# Swap by swap: a minibinder against a plant CDC48 N-terminal subdomain

The target is a CDC48 N-terminal subdomain-containing protein from flowering plants (Mesangiospermae), of which the sequence here may be one domain. The site is a stretch of beta strands and adjoining loops, where leucine, isoleucine and threonine side chains lie among charged residues.

Target sequence: MANQAESFDSKGTKHDFNTVILERKKAPNRLIVDEAINGDNSVVTLHPETMEKLQLFRGDTILIKGKKRKDTIYIALADDTCDEAKIRMNKVVRSNLRVRLGDVVSVH

The starting design, a 63-residue minibinder: MSEAEIRAILFDYYYEERKAMIQRDLRRLRELRAAGDYEESARTRREHFRKDAEYNAILDALQ

The predicted pose of the binder on its target:
Amino acid sequence: MANQAESFDSKGTKHDFNTVILERKKAPNRLIVDEAINGDNSVVTLHPETMEKLQLFRGDTILIKGKKRKDTIYIALADDTCDEAKIRMNKVVRSNLRVRLGDVVSVH
Amino acid sequence: MSEAEIRAILFDYYYEERKAMIQRDLRRLRELRAAGDYEESARTRREHFRKDAEYNAILDALQ
Repeated sequence: MANQAESFDSKGTKHDFNTVILERKKAPNRLIVDEAINGDNSVVTLHPETMEKLQLFRGDTILIKGKKRKDTIYIALADDTCDEAKIRMNKVVRSNLRVRLGDVVSVH
Repeated sequence: MSEAEIRAILFDYYYEERKAMIQRDLRRLRELRAAGDYEESARTRREHFRKDAEYNAILDALQ
């Protein structure tokens, strides 16, 4: 009788929206490649909130997995001008990972 | 053995060697950062990217 609040009333539609939201939250390490204006080939940039979700500090070394089984390591820096869903990397970094602007990479 | 088969074997060999190098250097760099050893961290990172560039050139040539 306690914790019952509408357990019988809501099925389907409301549950579907919550499921979509939870699925996006389950993959905070999947980020969309964005352009970087700095020339440092060893650095990628993330939003501070994304850094916190991934338990990263500025200057940490991270593994990024790209396309065609390409993965390599980079220094992660924080910049709040970067969108939370994006990771900034220059053309050299993108070439090494075999990705283009708008592709998705995973951070580990 | 065909040329394509030889190329695939070599690709897998260098891919696994590069993967092992990445895991070793990642672990080492994380240890050096935790120890505050800035000089060795910088040296290790420079050497890592030098080795990585060589591997990528080899793997690209084998694709």

All structures and outcomes described here are computed predictions, and none is a laboratory measurement.

The binder meets the site with two helices. On helix 1, Tyr15 lies against target Arg69, Ile22 against target Ile73, and Leu26 and Leu29 against target Thr61. Binder Arg18 and Arg33 form salt bridges with target Asp71 and Asp60, respectively, while binder Arg30 hydrogen-bonds to the target's backbone. On helix 2, Arg45, His48, Phe49 and Asn56 also reach the target.

## Step 1: Tyr15Leu + Arg45Tyr

This pair of swaps ranks lower than the starting design. Binder Tyr15 originally rests against target Arg69, and binder Arg45 against target Ile75. The variant cannot be placed reliably on the target, so its new contacts are unknown, and either swap could be responsible.

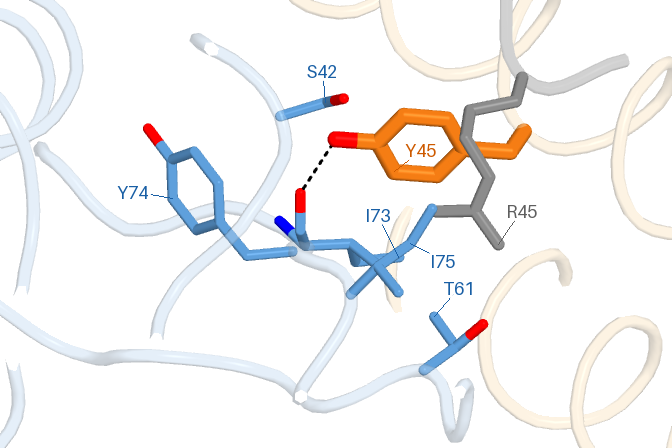
Arg45Tyr near target Tyr74 and Ile75, with the old side chain in gray, the new one in orange and target residues in blue. In every panel, a dashed line is a polar contact in that particular model; the discussion ignores those that don't recur across predictions.

## Step 2: Tyr15Phe + Asp60Glu

These swaps also rank lower than the start. One removes the hydroxyl from the ring beside target Arg69. The other lengthens the binder's own Asp60, on helix 2, which only grazes target Lys70 and Arg98. Both are chemically conservative, yet no dependable binding arrangement emerges, and the old contacts do not explain why.

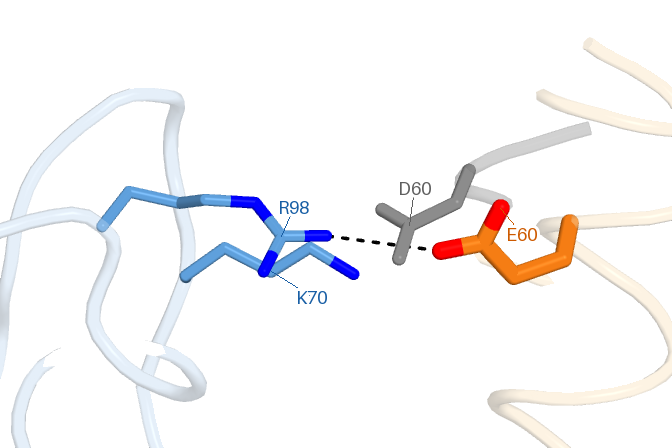
Binder swap Asp60Glu with target Lys70 and Arg98.

## Step 3: Arg18Tyr

With tyrosine at this helix 1 position, the design ranks lower. Binder Arg18 engages target Asp71 through both a salt bridge and a hydrogen bond to its backbone. The variant's placement is uncertain, but a neutral ring cannot supply that charge pairing, which is a plausible cause.

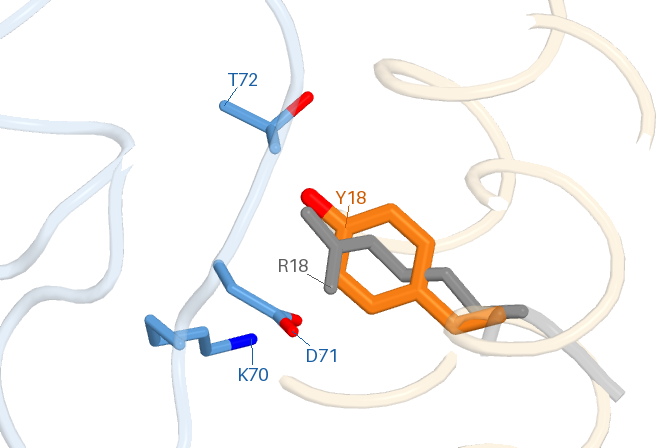
Arg18Tyr overlaid on the earlier design's pose, beside target Lys70, Asp71 and Thr72.

## Step 4: Arg30Ser

The serine variant ranks lower than the start. From helix 1, Arg30 reaches across to hydrogen-bond with the backbone of target Thr61. Serine can donate a hydrogen bond too, but is probably too short to span the gap. The prediction leaves the new interface unresolved.

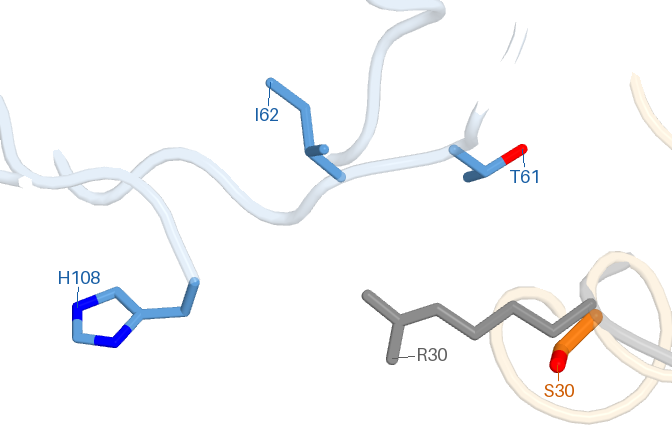
Arg30Ser superimposed on the earlier design's pose, with target Thr61, Ile62 and His108.

## Step 5: Leu26Pro

Proline here ranks lower, so the starting design remains the best design so far. Binder Leu26 sits within helix 1, against target Thr61. Proline lacks the backbone NH that a helix uses for hydrogen bonding, so it may distort the helix as well as give up that contact. No trustworthy complex is predicted.

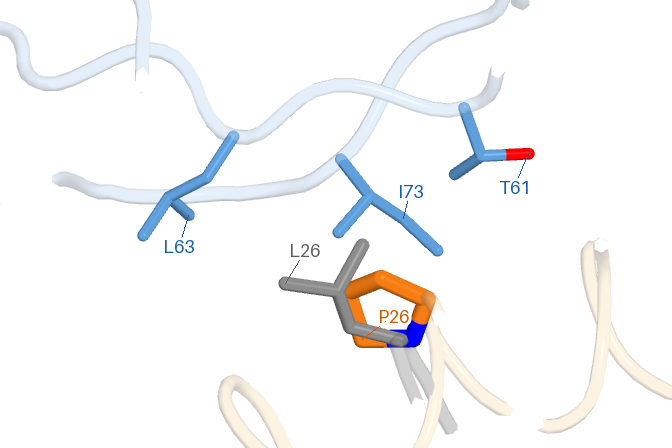
Leu26Pro with target Thr61, Leu63 and Ile73.

## Step 6: His48Leu

This swap ranks far higher and is carried forward. Position 48, on helix 2, touches target Ile73 both before and after, but a polar ring gives way to a hydrocarbon side chain. Leucine probably suits this nonpolar neighbor because it can be buried without stripping water from polar atoms.

The binder also shifts on the target. Its Ile22 and Leu26 now meet target Leu63, and its Arg33 trades contact with target Gly59 for Phe57. Binder Phe49 leaves target Ser42, and binder Asn56 loses its hydrogen bond to target Lys70. Some of the gain may come from this reseating.

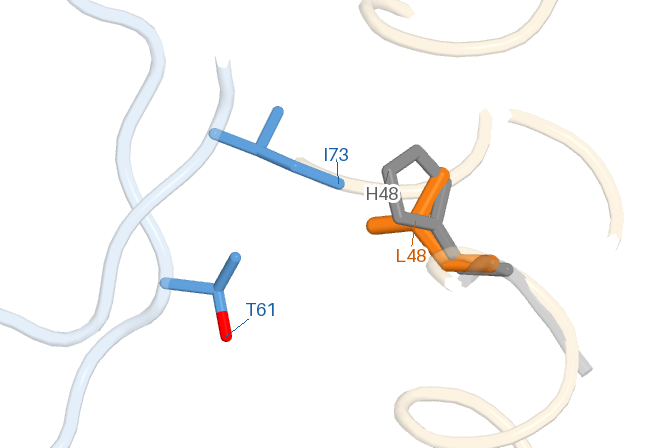
His48Leu with target Thr61 and Ile73, the old binder overlaid on the new pose.

## Step 7: Tyr15Arg + Leu26Ile + Leu29Ile

Together these helix 1 swaps rank far lower than the best design so far, which now carries Leu48. Binder Arg15 puts a positive charge close to target Arg69, where tyrosine provided packing. Binder Ile26 keeps target Thr61 and Ile62 but loses Leu63, while position 29 still only brushes Thr61. Binder Arg33 also leaves target Phe57 for the backbone of target Arg58. Repulsion and poorer packing are both plausible causes, and this step cannot separate them.

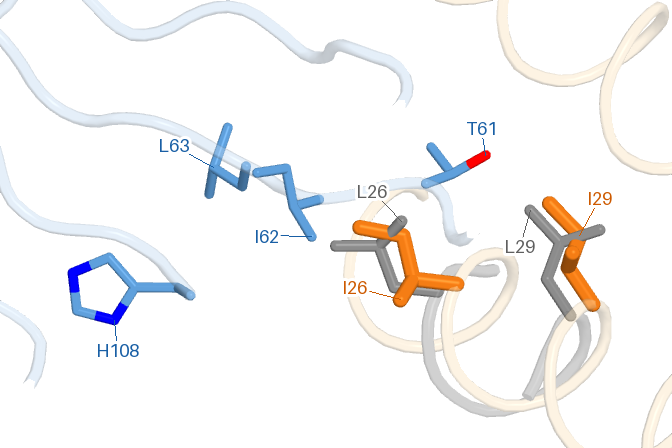
Leu26Ile + Leu29Ile with target Thr61, Ile62 and Leu63.

## Step 8: Arg33Ile

Isoleucine at this helix 1 position ranks far lower. Binder Arg33 does two jobs, lying along target Phe57 and pairing with the charge of target Asp60. A short, neutral side chain cannot form the salt bridge and may not reach the ring, which could be why the variant has no well-defined placement.

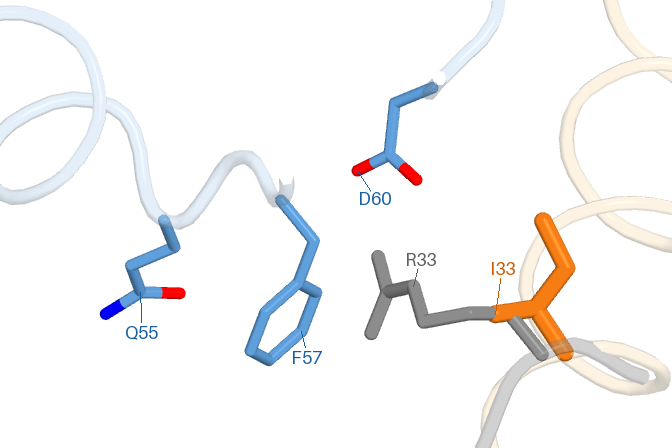
Arg33Ile with target Gln55, Phe57 and Asp60.

## Step 9: Leu48Glu

The design ranks far lower with glutamate, and its position on the target becomes uncertain. In the existing arrangement, a carboxylate would replace leucine against target Ile73, and burying an unpaired charge is costly. Leucine outranks both histidine and glutamate, suggesting that this spot favors a nonpolar side chain.

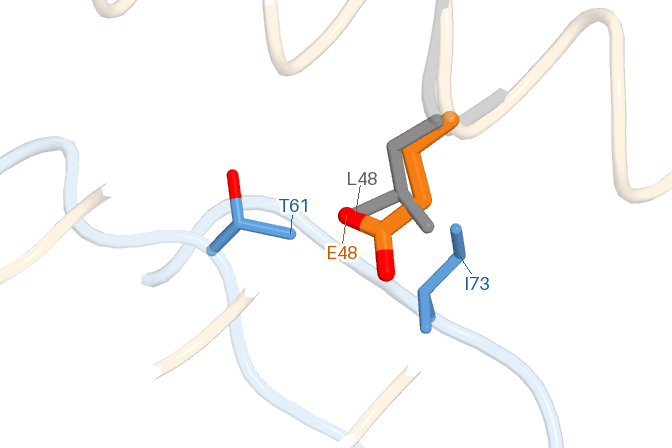
Leu48Glu laid over the earlier design's pose, with target Thr61 and Ile73.

## Step 10: Asp12Asn + Ile22Tyr + Leu29Phe

This helix 1 combination ranks lower. Binder Asn12 turns a marginal contact with target Arg69 into a hydrogen bond. Binder Tyr22 keeps isoleucine's contacts with target Leu63 and Ile73 and adds a bond to the Asp71 backbone. Binder Phe29 spreads over target Phe57, Asp60 and Thr61, where leucine hardly reached Thr61.

Further contacts appear elsewhere, and target Asp60 switches its salt bridge from binder Arg33 to Arg30. The contacts do not readily explain the drop: a busier interface need not rank higher.

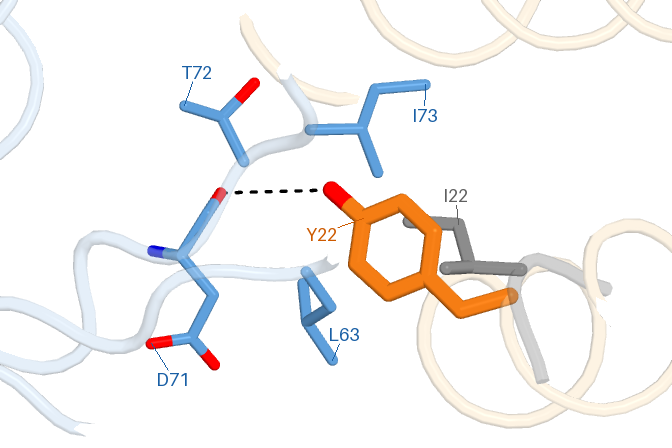
Ile22Tyr with target Leu63, Asp71 and Ile73.

## Step 11: Arg45Ile

This variant ranks far lower. Binder Arg45, on helix 2, leans on target Ile75, so another isoleucine might seem a natural match, yet no reliable complex results. Arginine's long, flexible chain may reach a surface that a short, branched one cannot.

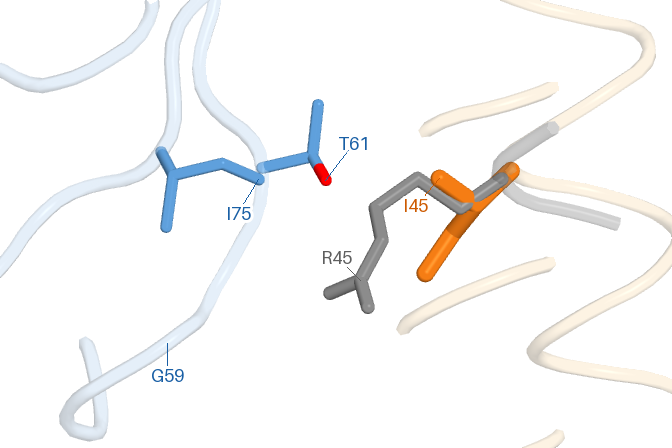
Arg45Ile with target Gly59, Thr61 and Ile75.

## Step 12: Arg30Lys

Lysine ranks far lower, despite keeping the charge. The hydrogen bond to the backbone of target Thr61 disappears, binder Lys30 finds no lasting partner, and binder Leu26 loses touch with target Leu63. Taken with the serine result, this suggests that the position depends on arginine's reach and its flat, hydrogen-bonding guanidinium group.

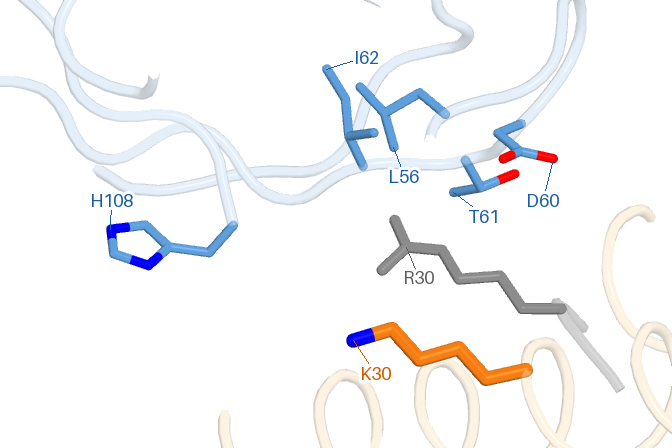
Arg30Lys with target Asp60, Thr61 and His108.

## Step 13: Phe49His

The histidine version ranks lower. On helix 2, Phe49 covers target Thr61 and Ile73, whereas His49 retains only Ile73. Binder Arg30 gains a hydrogen bond to the backbone of target His108, but this apparently does not offset a smaller, more polar ring on a largely nonpolar patch.

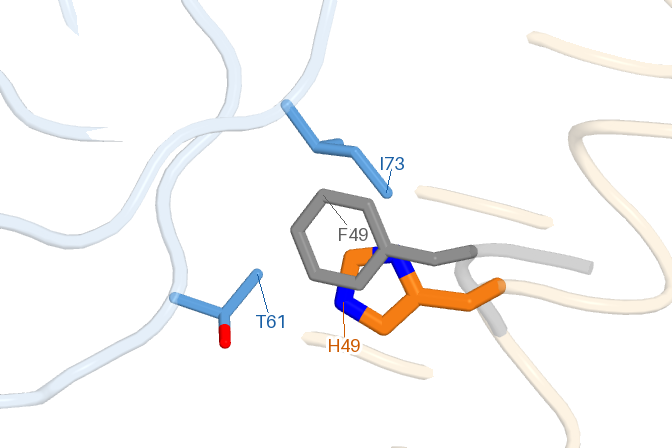
Phe49His with target Thr61 and Ile73.

## Step 14: Arg30His + Phe49Tyr

With both swaps, the design ranks far lower and cannot be positioned with confidence. Histidine probably cannot reproduce binder Arg30's bond to the target Thr61 backbone, and tyrosine adds a hydroxyl to the ring facing target Thr61 and Ile73. Earlier steps make position 30 a suspect, but the tyrosine's own effect is unknown.

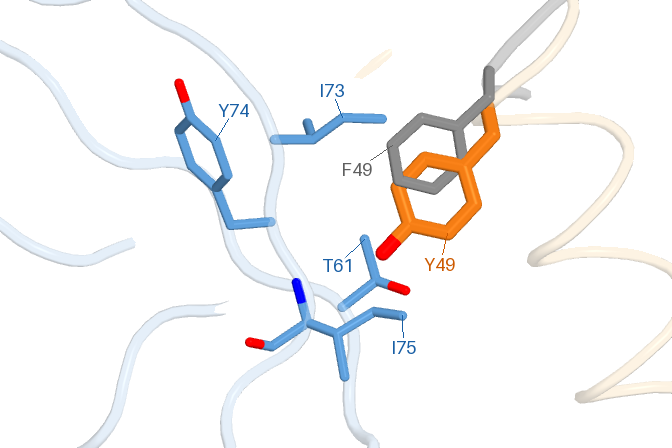
Phe49Tyr with target Thr61, Ile73, Tyr74 and Ile75.

## Step 15: Lys19Glu + Ala20Lys

This helix 1 pair ranks higher, and both swaps join Leu48 in the best design so far. Binder Lys19 sits near the like charge of target Lys65, and Glu19 turns that encounter into a salt bridge, though it is itself close to negative target Asp71. Position 20 makes no persistent target contact in either form.

Nearby, binder Phe11 gains contact with target Arg69, and binder Tyr15 touches and hydrogen-bonds to target Asp71, which loses its salt bridge to binder Arg18. The charge reversal is the likelier source of the gain, but it is not tested alone.

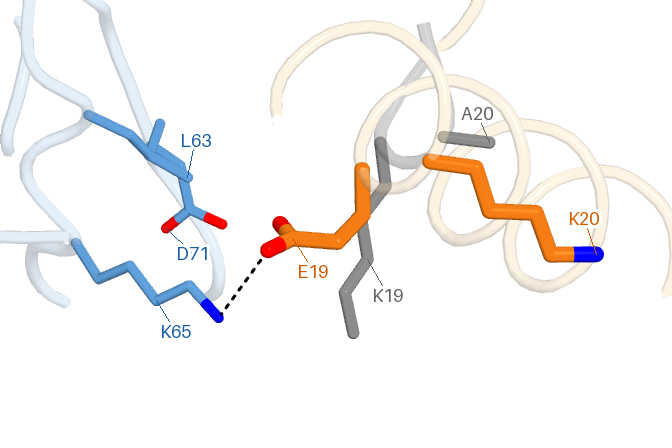
Lys19Glu + Ala20Lys with target Leu63, Lys65 and Asp71.

## Step 16: Phe11Ile + Arg30Phe + Asp52Glu

Against the updated design, these swaps rank far lower. Binder Ile11 scarcely reaches target Arg69, where phenylalanine made firm contact, and binder Phe30 gives up the bond to target Thr61 with no steady replacement. On helix 2, Glu52 touches target Ile73 as aspartate did. Target Asp71 regains its salt bridge with binder Arg18 but loses binder Tyr15. The result fits the earlier drops on replacing Arg30, though the other swaps may contribute.

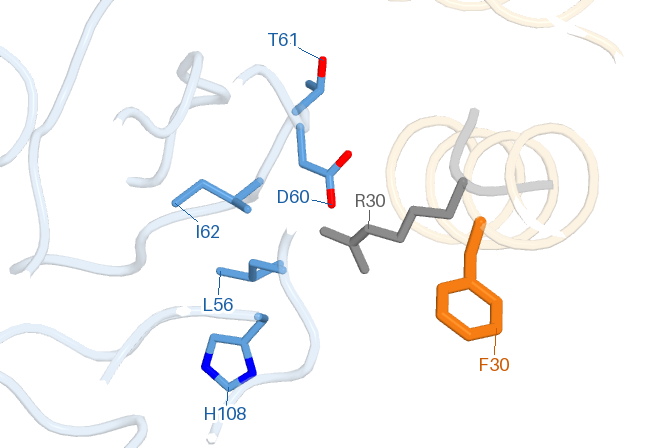
Arg30Phe with target Asp60, Thr61 and His108.

## Step 17: Gln23Phe + Ser41His + Asp52Phe

This combination ranks far higher, and all three swaps are kept. On helix 1, Phe23 settles against target Leu63 and His108, which glutamine only skimmed. On helix 2, Phe52 replaces a carboxylate beside target Ile73 and extends to Thr72. Binder position 41 has no steady target partner before or after.

Binder Arg30 adds a bond to the target His108 backbone, and binder Arg45 regains target Ile75. Binder Arg18 recovers its salt bridge to target Asp71 but loses its other contacts there, and binder Asp60 loses a salt bridge to target Lys70. Fuller coverage of nonpolar surface by the two rings is a reasonable explanation, although no swap is isolated.

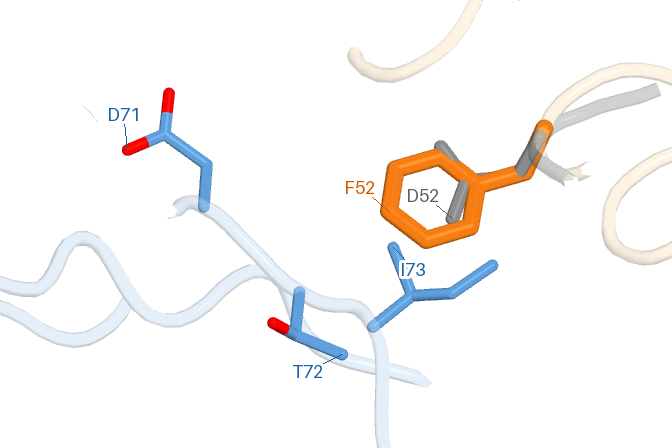
Asp52Phe with target Asp71, Thr72 and Ile73.

## The best design overall

The best design carries Lys19Glu + Ala20Lys + Gln23Phe + Ser41His + His48Leu + Asp52Phe. It ranks far higher than the start, and its interface is predicted with confidence.

Final sequence: MSEAEIRAILFDYYYEEREKMIFRDLRRLRELRAAGDYEEHARTRRELFRKFAEYNAILDALQ

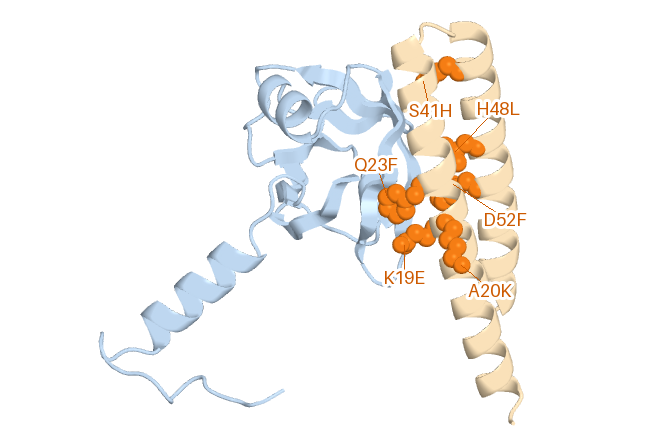
The whole final complex, with the target in pale blue, the binder in pale orange and side chains that differ from the start as orange spheres.

## What this target wants from a binder

The predictions favor a nonpolar center over target Thr61, Leu63 and Ile73, supplied by binder Ile22, Phe23 and Leu26 on helix 1 and Leu48, Phe49 and Phe52 on helix 2. Single swaps support leucine at 48 and phenylalanine at 49, while the rings at 23 and 52 are supported only as part of a group.

Around that center, they favor arginines: binder Arg18 for target Asp71, Arg30 for the backbone of target Thr61 and His108, Arg33 for target Phe57 and Asp60, and Arg45 for target Gly59 and Ile75. In the best model, binder Glu19 and Asp12 pair with target Lys65 and Arg69, respectively, and the aromatic binder residues Phe11 and Tyr15 also lie against Arg69.

The predictions argue against replacing those arginines, even with lysine at 30, and against polar or charged side chains facing target Ile73 or proline within helix 1. Less directly, they also disfavor positive charges beside target Lys65 and Arg69.